The target is a STAS domain-containing protein from Mycobacteriales.

Target sequence: MTVLDAPSLAGSRDTAQQLLRALPHDLSDAEVILDCGGLLAATVSFADELVHEILVVRHARALRVVRVSDDEFGEYLAQRATEHEVSDRLSVA

Starting antibody Fv, with heavy (HC) and light (LC) chains each numbered sequentially: VH: EVQLVESGGGLVQPGGSLRLSCAASGYTSDKYIVHWVRQAPGKGLEWVGYNIPATGYTNYNEKFKGRFTISSDKSKNTAYLQMNSLRAEDTAVYYCSRRELGEDYYYWGQGTLVTVSS VL: DIQMTQSPSSLSASVGDRVTITCRASQAIYFYLAWYQQKPGKAPKLLIYSANTLQTGVPSRFSGSGSGTDFTLTISSLQPEDFATYYCQEDATYPLTFGQGTKVEIK

The two are predicted to dock like this:
């Protein structure tokens, strides 16, 4: 399990890329937890970059999203995972 | 360190209203979540709802929907629980529980007793 | 919503005993679990957060273990002041949910 702490304002793909710098380029043996306990607001661009990079590009076994208070962000993640055909490896708690 | 003080509890008749306050002091931020949790005499802890003052987002236990309203005043670092149409089964100690965003744990107040009795 | 099932509902033990209390989540909460102690007339006191991190000022005889869905609070050598009710609480989702509590009585 590798944990990422979402920033308070997650407005862009660049913000997502900053967060992703903490992760290895190959996640095929890993599950990633996105901890949204500090998150106030996020965009669909941020959600898309995380889903695509973690699940598609880096091949993580799972992306597990916890402490989500922003229902829109949960919906963005689910929609982007559907679009990238990786919904079976995303969970939003 | 954050300290929380609940106030506003007391004796009220069925059908009455009360507003509880949860005032925070100490090293606080403006990015936090406040939960209200209650405990009836001899019973366990029951979640009432939460508010995130920075966004205004609020969520309630379905059991209390329509009777209780959670709000906050950021300038006073205070959260509120407005309780309307009170019933005897609402008799409980009411706690606020607060987590600063980015931290992993909650601070708790000492609670305020609400007694609903004729 | 996540349901937290705590067991046992009560137990009696002697000073010096090792006591274990378990908590099971209805779905994965990974390590997002807290343990609280509550004495009569008092607010809940945080003992452990993030499943196994001891809060500042809590005696080292308290420990937490587990991840995913199954968690354990252990008191390695029960003391007279440990008479209390203990609650687990998940912190992975909203609403927060609590176990129903375990009352620990000293023989």
């Amino acid at each position: 399990m590798t944990v990422l702490d979402a920033p308070s304002l997650a407005g862009s793909r660049d913000t997502a890329q900053q967060l992703l710098r903490a992760l290895p380029h190959d996640l095929s043996d890993a599950e990633v937890i996105l901890d949204c306990g500090g998150l106030l607001a996020a965009t669909v661009s941020f959600a898309d970059e995380l889903v695509h990079e973690i699940l598609v590009v880096r091949h993580a076994r799972a992306l597990r999203v916890v402490r989500v208070s922003d229902d829109e962000f949960g919906e963005y993640l689910a929609q982007r995972a559907t679009e990238h055909e990786v919904s079976d490896r995303l969970s939003v708690a | 360190e954050v300290q929380l003080v609940e106030s506003g509890g007391g004796l009220v008749q069925p059908g009455g209203s009360l507003r509880l306050s949860c005032a925070a002091s100490g090293y606080t931020s403006d990015k936090y979540i406040v939960h209200w949790v209650r405990q009836a005499p001899g019973k366990g802890l029951e979640w009432v709802g939460y508010n995130i003052p920075a966004t205004g987002y609020t969520n309630y236990n379905e059991k209390f929907k329509g009777r209780f309203t959670i709000s906050s005043d950021k300038s006073k670092n205070t959260a509120y629980l407005q309780m309307n149409s009170l019933r005897a089964e609402d008799t409980a100690v009411y706690y606020c529980s607060r987590r600063e965003l980015g931290e992993d744990y909650y601070y708790w107040g000492q609670g305020t007793l609400v007694t609903v009795s004729s | 919503d996540i349901q937290m099932t705590q067991s046992p509902s009560s137990l009696s033990a002697s000073v010096g005993d090792r006591v274990t209390i378990t908590c099971r989540a209805s779905q994965a909460i990974y390590f997002y679990l807290a343990w609280y102690q509550q004495k009569p007339g008092k607010a809940p006191k945080l003992l452990i957060y993030s499943a196994n991190t001891l809060q500042t000022g809590v005696p080292s005889r308290f420990s937490g273990s587990g991840s995913g869905t199954d968690f354990t609070l252990t008191i390695s050598s029960l003391q007279p002041e440990d008479f209390a009710t203990y609650y687990c609480q998940e912190d992975a989702t909203y609403p927060l949910t609590f176990g129903q509590g375990t009352k620990v009585e000293i023989k």

Every structure and change in binding described here is a prediction, not a measurement.

## Variant 1: CDR-H2, L1 and L3

Q: HC Tyr57 grazes the target's Ser69 and Asp71, LC Tyr30 rests on its Met1, Ile33, Arg64 and Val66, and LC Tyr94 lies along its Arg67 to Ser69. Is HC Tyr57Arg + LC Tyr30Phe + LC Tyr94Thr predicted to hold the target more firmly?

A: Yes, more firmly, so this becomes the parent, the design to beat. HC Arg57 hydrogen-bonds to the Ser69 backbone and pairs with Asp70 (residues without HC or LC are the target's). LC Thr94 bonds to the Val68 backbone, while LC Phe30 keeps tyrosine's contacts. The new polar links probably help.

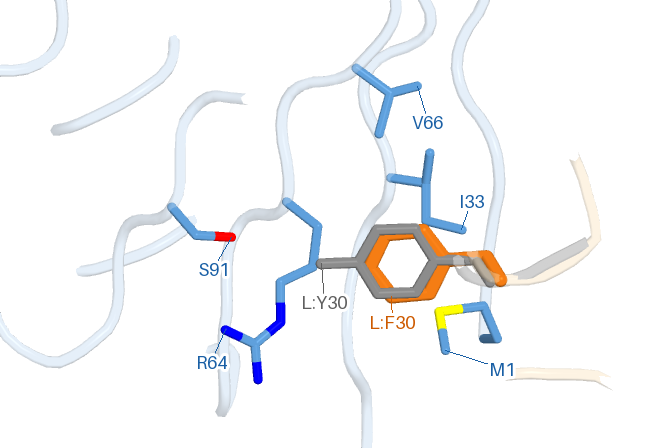
LC Tyr30Phe, old side chain gray and new orange, with target Met1, Ile33, Arg64 and Val66 in blue. Each close-up shows one of several predicted models, with close polar atoms joined by dashes; only those that persist from model to model count as bonds in the text.

## Variant 2: CDR-L1 and L3

Q: LC Tyr32 hydrogen-bonds to Asp35 and leans on Val66 and Arg67, LC Thr93 touches Ala93, and LC Thr94 bonds to Val68. Is the predicted effect of LC Tyr32Arg + Thr93Trp + Thr94Val enhancing, neutral or detrimental?

A: Strongly detrimental. No reliable complex emerges. Arginine might suit Asp35, but it sacrifices the ring and brings positive charge near Arg67, while valine lacks threonine's hydroxyl.

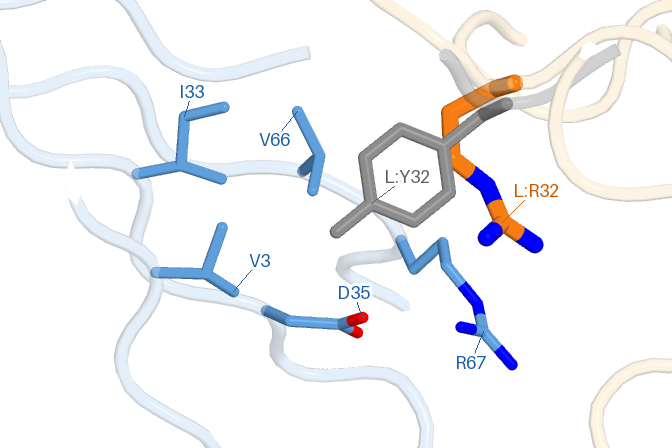
LC Tyr32Arg near Asp35 and Arg67, overlaid on the parent's pose.

## Variant 3: CDR-H3

Q: HC Arg99 hydrogen-bonds to the Gly37 backbone and sits against Arg67, while HC Leu101 contacts Gly38 and Leu40. Is predicted binding diminished by HC Arg99Ala + Leu101Phe?

A: Yes, greatly, and the binder's placement becomes uncertain. Arginine's backbone bond may be worth more than its repulsion from Arg67 costs, or phenylalanine may be too bulky.

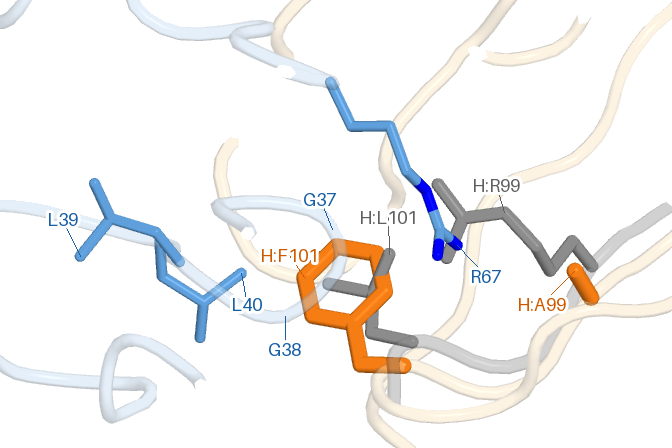
HC Arg99Ala + Leu101Phe beside Gly37, Gly38, Leu40 and Arg67.

## Variant 4: CDR-H3 and L1

Q: HC Asp104 forms a salt bridge with Arg67 close to Asp35. LC Phe30 covers the strand residues Ile33 and Val66, and LC Tyr32 bonds to Asp35. Does HC Asp104Tyr + LC Phe30Gln + LC Tyr32Asp make predicted binding better or worse?

A: Far worse. The binder relocates, with LC Gln30 and LC Asp32 meeting Arg13, and HC Tyr104 reaching Thr43 and Tyr76. Losing both rings and putting an acid beside Asp35 likely spoils the original site.

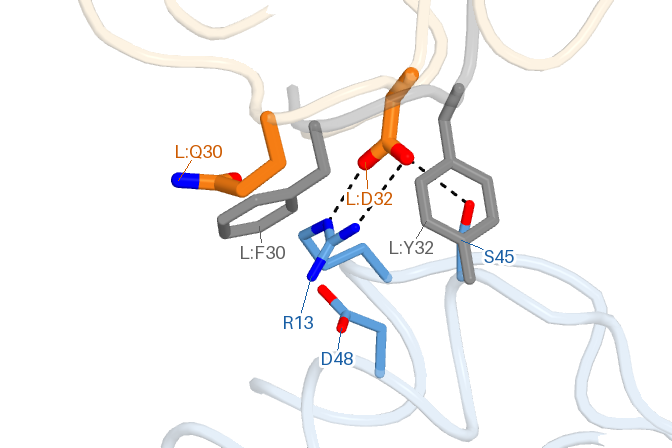
LC Phe30Gln + Tyr32Asp near Arg13 and Ser45, with the parent overlaid on the new pose.

## Variant 5: CDR-H2 and H3

Q: HC Thr55 touches Leu40, and HC Asp104 lies near both Arg67 and Asp35. Does HC Thr55Val + Asp104Ser give a firmer modelled grip?

A: Yes, firmer, and both substitutions carry forward. HC Val55 offers Leu40 a fully nonpolar partner, HC Ser104 only brushes Arg67, and HC Arg57 gains another bond to Ser69. The salt bridge is dispensable, perhaps because repulsion from Asp35 offset it.

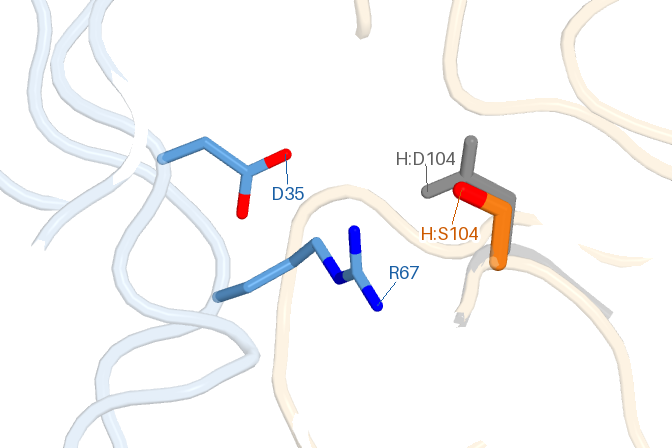
HC Asp104Ser beside Asp35 and Arg67.

## Variant 6: CDR-H2, H3 and L1

Q: HC Ala54 contacts Leu40, HC Ser104 skims Arg67, and LC Phe30 spans Met1, Ile33, Arg64 and Val66. How would you classify the predicted effect of HC Ala54Glu + HC Ser104Glu + LC Phe30Ile?

A: Strongly detrimental. HC Glu104 restores the salt bridge along with the repulsion, HC Glu54 sets a charge against nonpolar Leu40, and LC Ile30 misses Val66. Each could contribute.

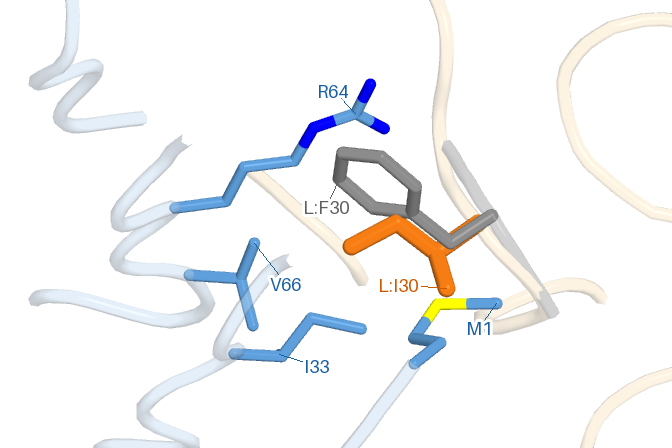
LC Phe30Ile with Met1, Ile33, Arg64 and Val66.

## Variant 7: CDR-H3 and L1

Q: HC Arg99 bonds to Gly37, HC Gly102 lies lightly against Gly37 and Gly38, and LC Phe31 touches Val3. Does HC Arg99Ser + HC Gly102Leu + LC Phe31Ile diminish expected binding?

A: Yes, severely. Once more, a variant lacking HC Arg99 has no dependable binding position. Serine is probably too short to reach Gly37, and leucine may crowd the target's glycine loop.

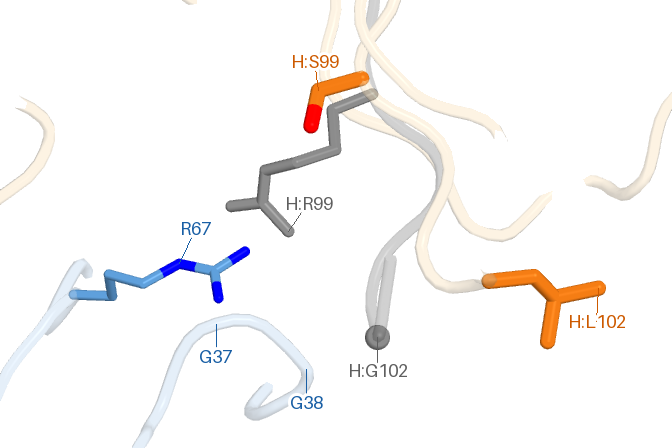
HC Arg99Ser + Gly102Leu near Gly37, Gly38 and Arg67, overlaid on the parent's pose.

## Variant 8: CDR-H2 and H3

Q: HC Tyr50 grazes Ser69, HC Glu103 makes a backbone hydrogen bond to Arg67, and HC Ser104 brushes the same arginine. Is HC Tyr50His + Glu103Ser + Ser104Pro predicted to bind better or worse?

A: Worse. HC His50 still grazes Ser69, but HC 103 loses its bond and HC Pro104 makes no lasting contact. HC Arg57 lets go of its Ser69 bonds, though HC Asn59 gains one. Proline's rigidity may distort CDR-H3.

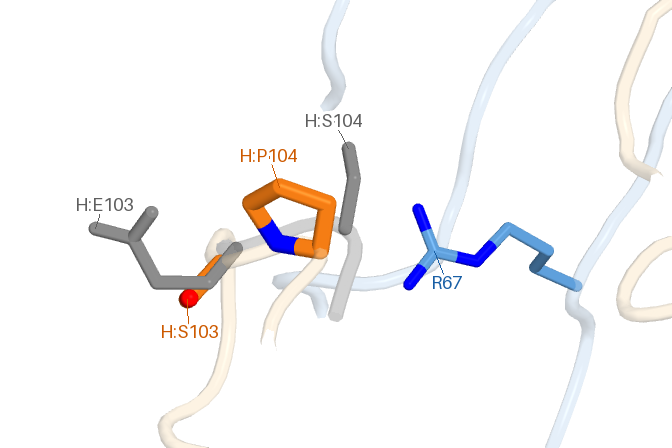
HC Glu103Ser + Ser104Pro beside Arg67.

## Variant 9: CDR-H2, L1 and L3

Q: HC Tyr50 skims Ser69, LC Tyr32 bonds to Asp35, and LC Ala92 pairs backbones with Arg67. Is the target expected to be held more firmly after HC Tyr50Phe + LC Tyr32Arg + LC Ala92Asp?

A: No, far less firmly, with no trustworthy arrangement of the complex. LC Tyr32Arg, shared with variant 2, is the natural suspect, although aspartate may also sit poorly near Val66.

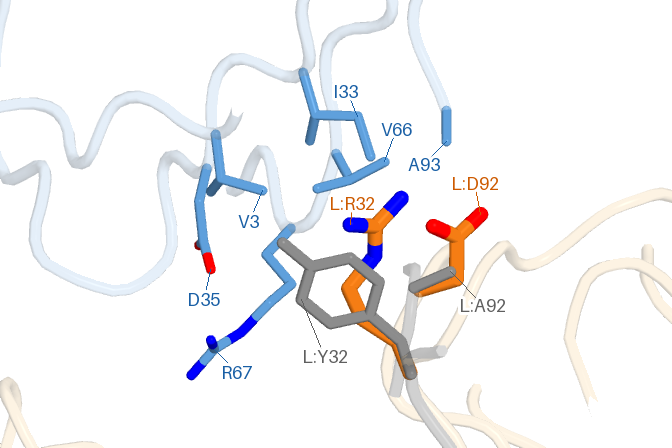
LC Tyr32Arg + Ala92Asp near Asp35, Val66 and Arg67, overlaid on the parent's pose.

## Variant 10: CDR-H2, H3 and L3

Q: HC Tyr50 borders Ser69, HC Glu103 bonds through its backbone to Arg67, and LC Thr93 meets Ala93. Is HC Tyr50Lys + HC Glu103Val + LC Thr93Ser enhancing, neutral or detrimental in the prediction?

A: Detrimental. All three positions keep their contacts, so those don't explain it. The cost may be indirect, since HC Arg57 loses its bonds to Ser69 and LC Thr94 loses one to the Arg67 backbone.

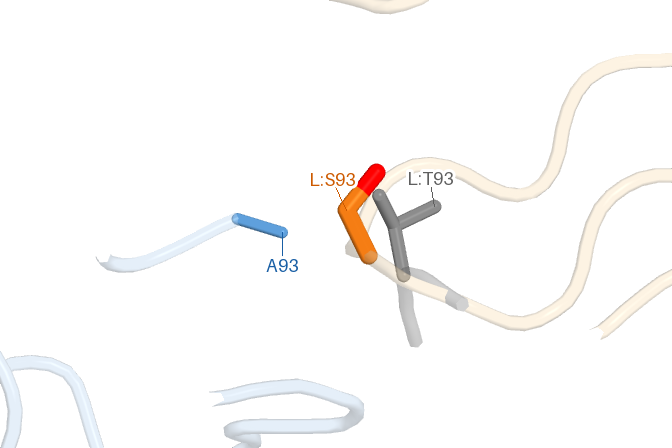
LC Thr93Ser beside target Ala93.

## Variant 11: CDR-H2 and L1

Q: HC Ile52 lightly touches Leu40 and Ser69, while LC Phe30 covers Met1, Ile33, Arg64 and Val66. Is modelled binding diminished by HC Ile52Asn + LC Phe30Val?

A: Yes, sharply. HC Asn52 gains a hydrogen bond to Ser69, but LC Val30 reaches only Met1 and Ile33, and HC Leu101 leaves Leu40. One new bond apparently cannot repay the lost packing.

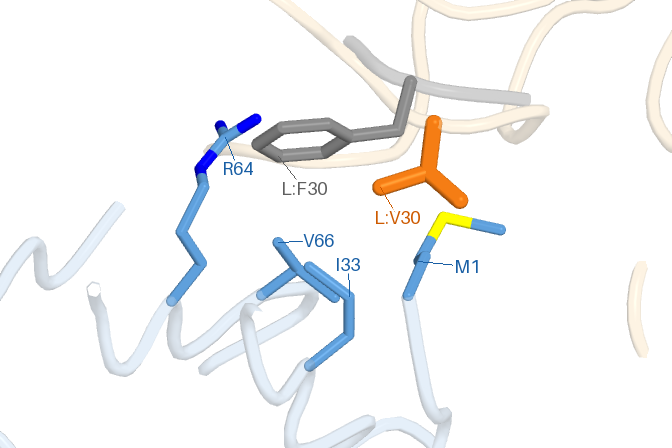
LC Phe30Val with Met1, Ile33, Arg64 and Val66.

## Variant 12: CDR-H2, L1 and L3

Q: HC Arg57 bonds to Leu40 and Ser69 and pairs with Asp70. LC Phe30 covers its usual patch, and LC Ala92 pairs backbones with Arg67. Does HC Arg57Lys + LC Phe30Tyr + LC Ala92Thr leave predicted binding better or worse?

A: Worse. LC Tyr30 keeps the contacts and LC Thr92 adds Val66, but HC Lys57 makes only a salt bridge to Asp71. Charge alone seems a poor replacement for arginine's branched array of hydrogen-bond donors.

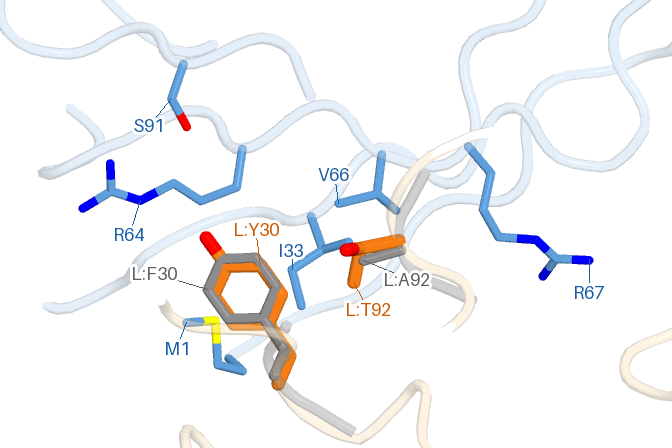
LC Phe30Tyr + Ala92Thr near Ile33, Val66 and Arg67.

## Variant 13: CDR-L1

Q: LC Phe30 and LC Tyr32 together cover Met1, Ile33, Asp35, Arg64, Val66 and Arg67. Does LC Phe30Met + Tyr32Val tighten the predicted hold?

A: No, it loosens greatly. LC Met30 retains only Ile33 and Arg64, and LC Val32 cannot bond to Asp35. Neighbors pick up some packing, but bonds to Arg67 and Ser69 vanish. This surface seems to favor broad rings over merely hydrophobic side chains.

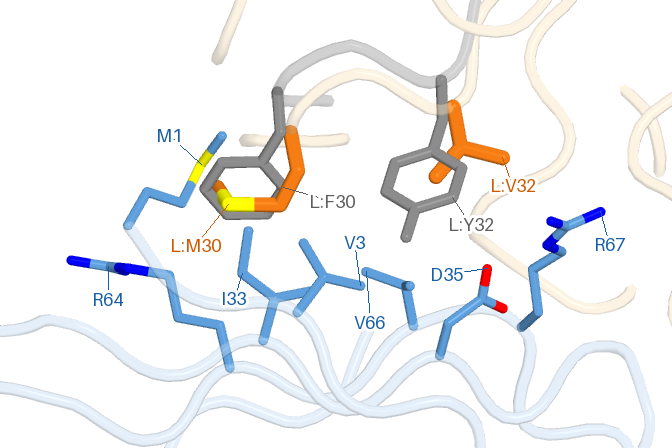
LC Phe30Met + Tyr32Val near Ile33, Asp35, Arg64 and Val66.

## Variant 14: CDR-H3, L1 and L3

Q: HC Tyr105 has no consistent target contact, LC Phe30 lies across the strands, and LC Ala92 pairs backbones with Arg67. What is the predicted effect of HC Tyr105Lys + LC Phe30Tyr + LC Ala92Leu?

A: Enhancing, making this the new parent. LC Leu92 keeps the backbone bond and reaches Val66, which LC Tyr30 gives up. HC Lys105 stays clear of the target, yet HC Gly102 now bonds to Gly37 and HC Ser104 to Arg67. A better-seated CDR-H3 may outweigh the lost Asp70 salt bridge and LC Thr94 bonds, though no single substitution can be credited.

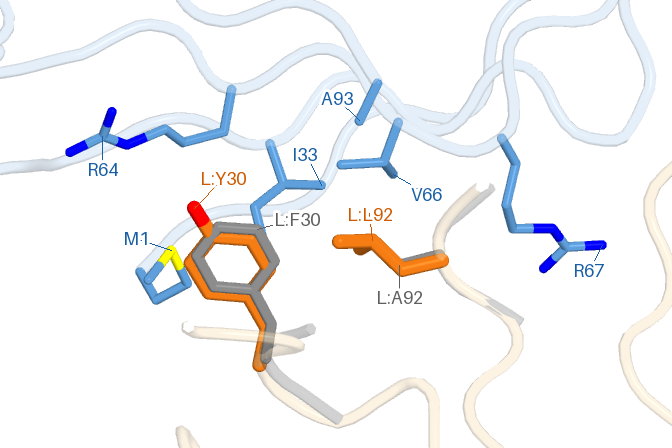
LC Phe30Tyr + Ala92Leu near Ile33, Val66 and Arg67.

## Variant 15: CDR-H2 and H3

Q: HC Ile52 skims Leu40 and Ser69, and HC Ser104 hydrogen-bonds to Arg67. Does HC Ile52Tyr + Ser104Gly diminish computed binding?

A: Yes, heavily. HC Tyr52 lies against Leu40 and bonds to its backbone, but the binder sits differently and HC Gly104 loses touch with the target. The larger ring may displace the interface, or glycine may loosen CDR-H3.

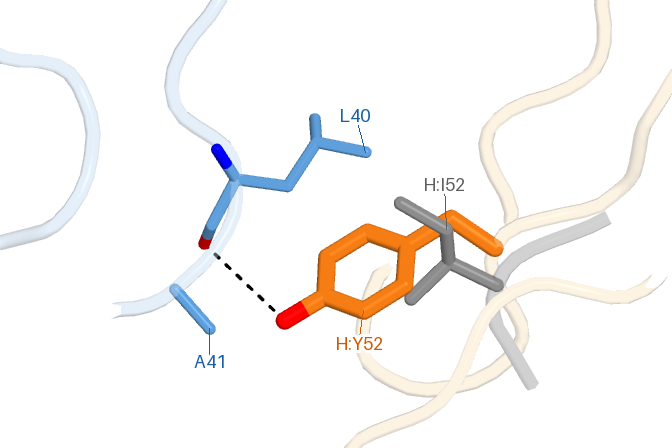
HC Ile52Tyr near Leu40 and Ala41, with the parent overlaid on the new pose.

## Variant 16: CDR-H2, L1 and L3

Q: HC Ala54 grazes Leu40, LC Phe31 rests on Val3, and LC Leu92 contacts Val66 and Arg67. Is HC Ala54Trp + LC Phe31Leu + LC Leu92Ile expected to bind better or worse?

A: Worse. HC Trp54 reaches Leu9 and Leu40, and LC Ile92 keeps leucine's contacts, but LC Leu31 falls away from Val3. That loss may outweigh the added packing.

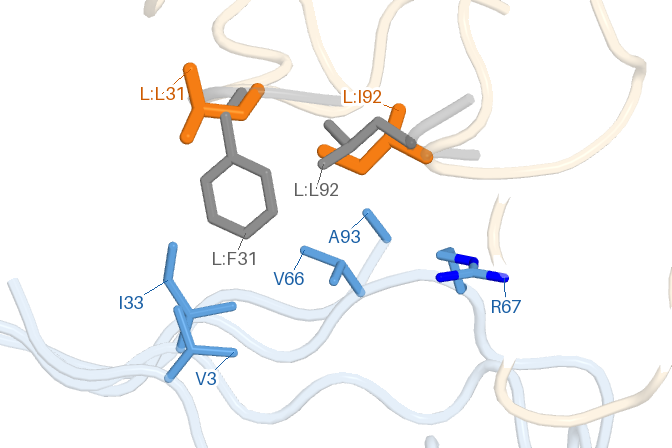
LC Phe31Leu + Leu92Ile near Val3, Val66 and Arg67.

## What the target wants

The best design is variant 14, with a confidently modelled interface and far better predicted binding than the start. It carries HC Thr55Val + Tyr57Arg + Asp104Ser + Tyr105Lys and LC Ala92Leu + Tyr94Thr, with LC 30 back to tyrosine.

Final sequence: VH: EVQLVESGGGLVQPGGSLRLSCAASGYTSDKYIVHWVRQAPGKGLEWVGYNIPAVGRTNYNEKFKGRFTISSDKSKNTAYLQMNSLRAEDTAVYYCSRRELGESKYYWGQGTLVTVSS VL: DIQMTQSPSSLSASVGDRVTITCRASQAIYFYLAWYQQKPGKAPKLLIYSANTLQTGVPSRFSGSGSGTDFTLTISSLQPEDFATYYCQEDLTTPLTFGQGTKVEIK

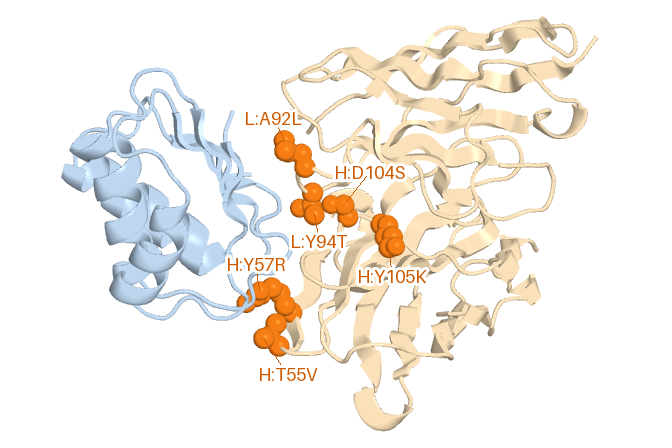
The final complex, target pale blue and binder pale orange, with side chains that differ from the start as orange spheres.

Substitutions always came in groups, so single-position preferences are inferences. On the target's strands, the predictions favor aromatic rings: tyrosine or phenylalanine at LC 30 over Ile33 and Arg64, phenylalanine at LC 31 on Val3, and tyrosine at LC 32 bonding to Asp35. Leucine at LC 92 suits Val66.

On the target's loops, they favor hydrogen bonds, often to the backbone: HC Arg57 to Leu40 and Ser69, HC Arg99 and HC Gly102 to Gly37, and HC Glu103, HC Ser104 and LC Leu92 to Arg67. Leu40 is well served by modest nonpolar partners, HC Val55 and HC Leu101.

The predictions argue against removing the CDR-L1 rings, replacing HC Arg57, HC Arg99 or HC Ile52, or putting an acid at HC 104, where Asp35 is close enough to repel it.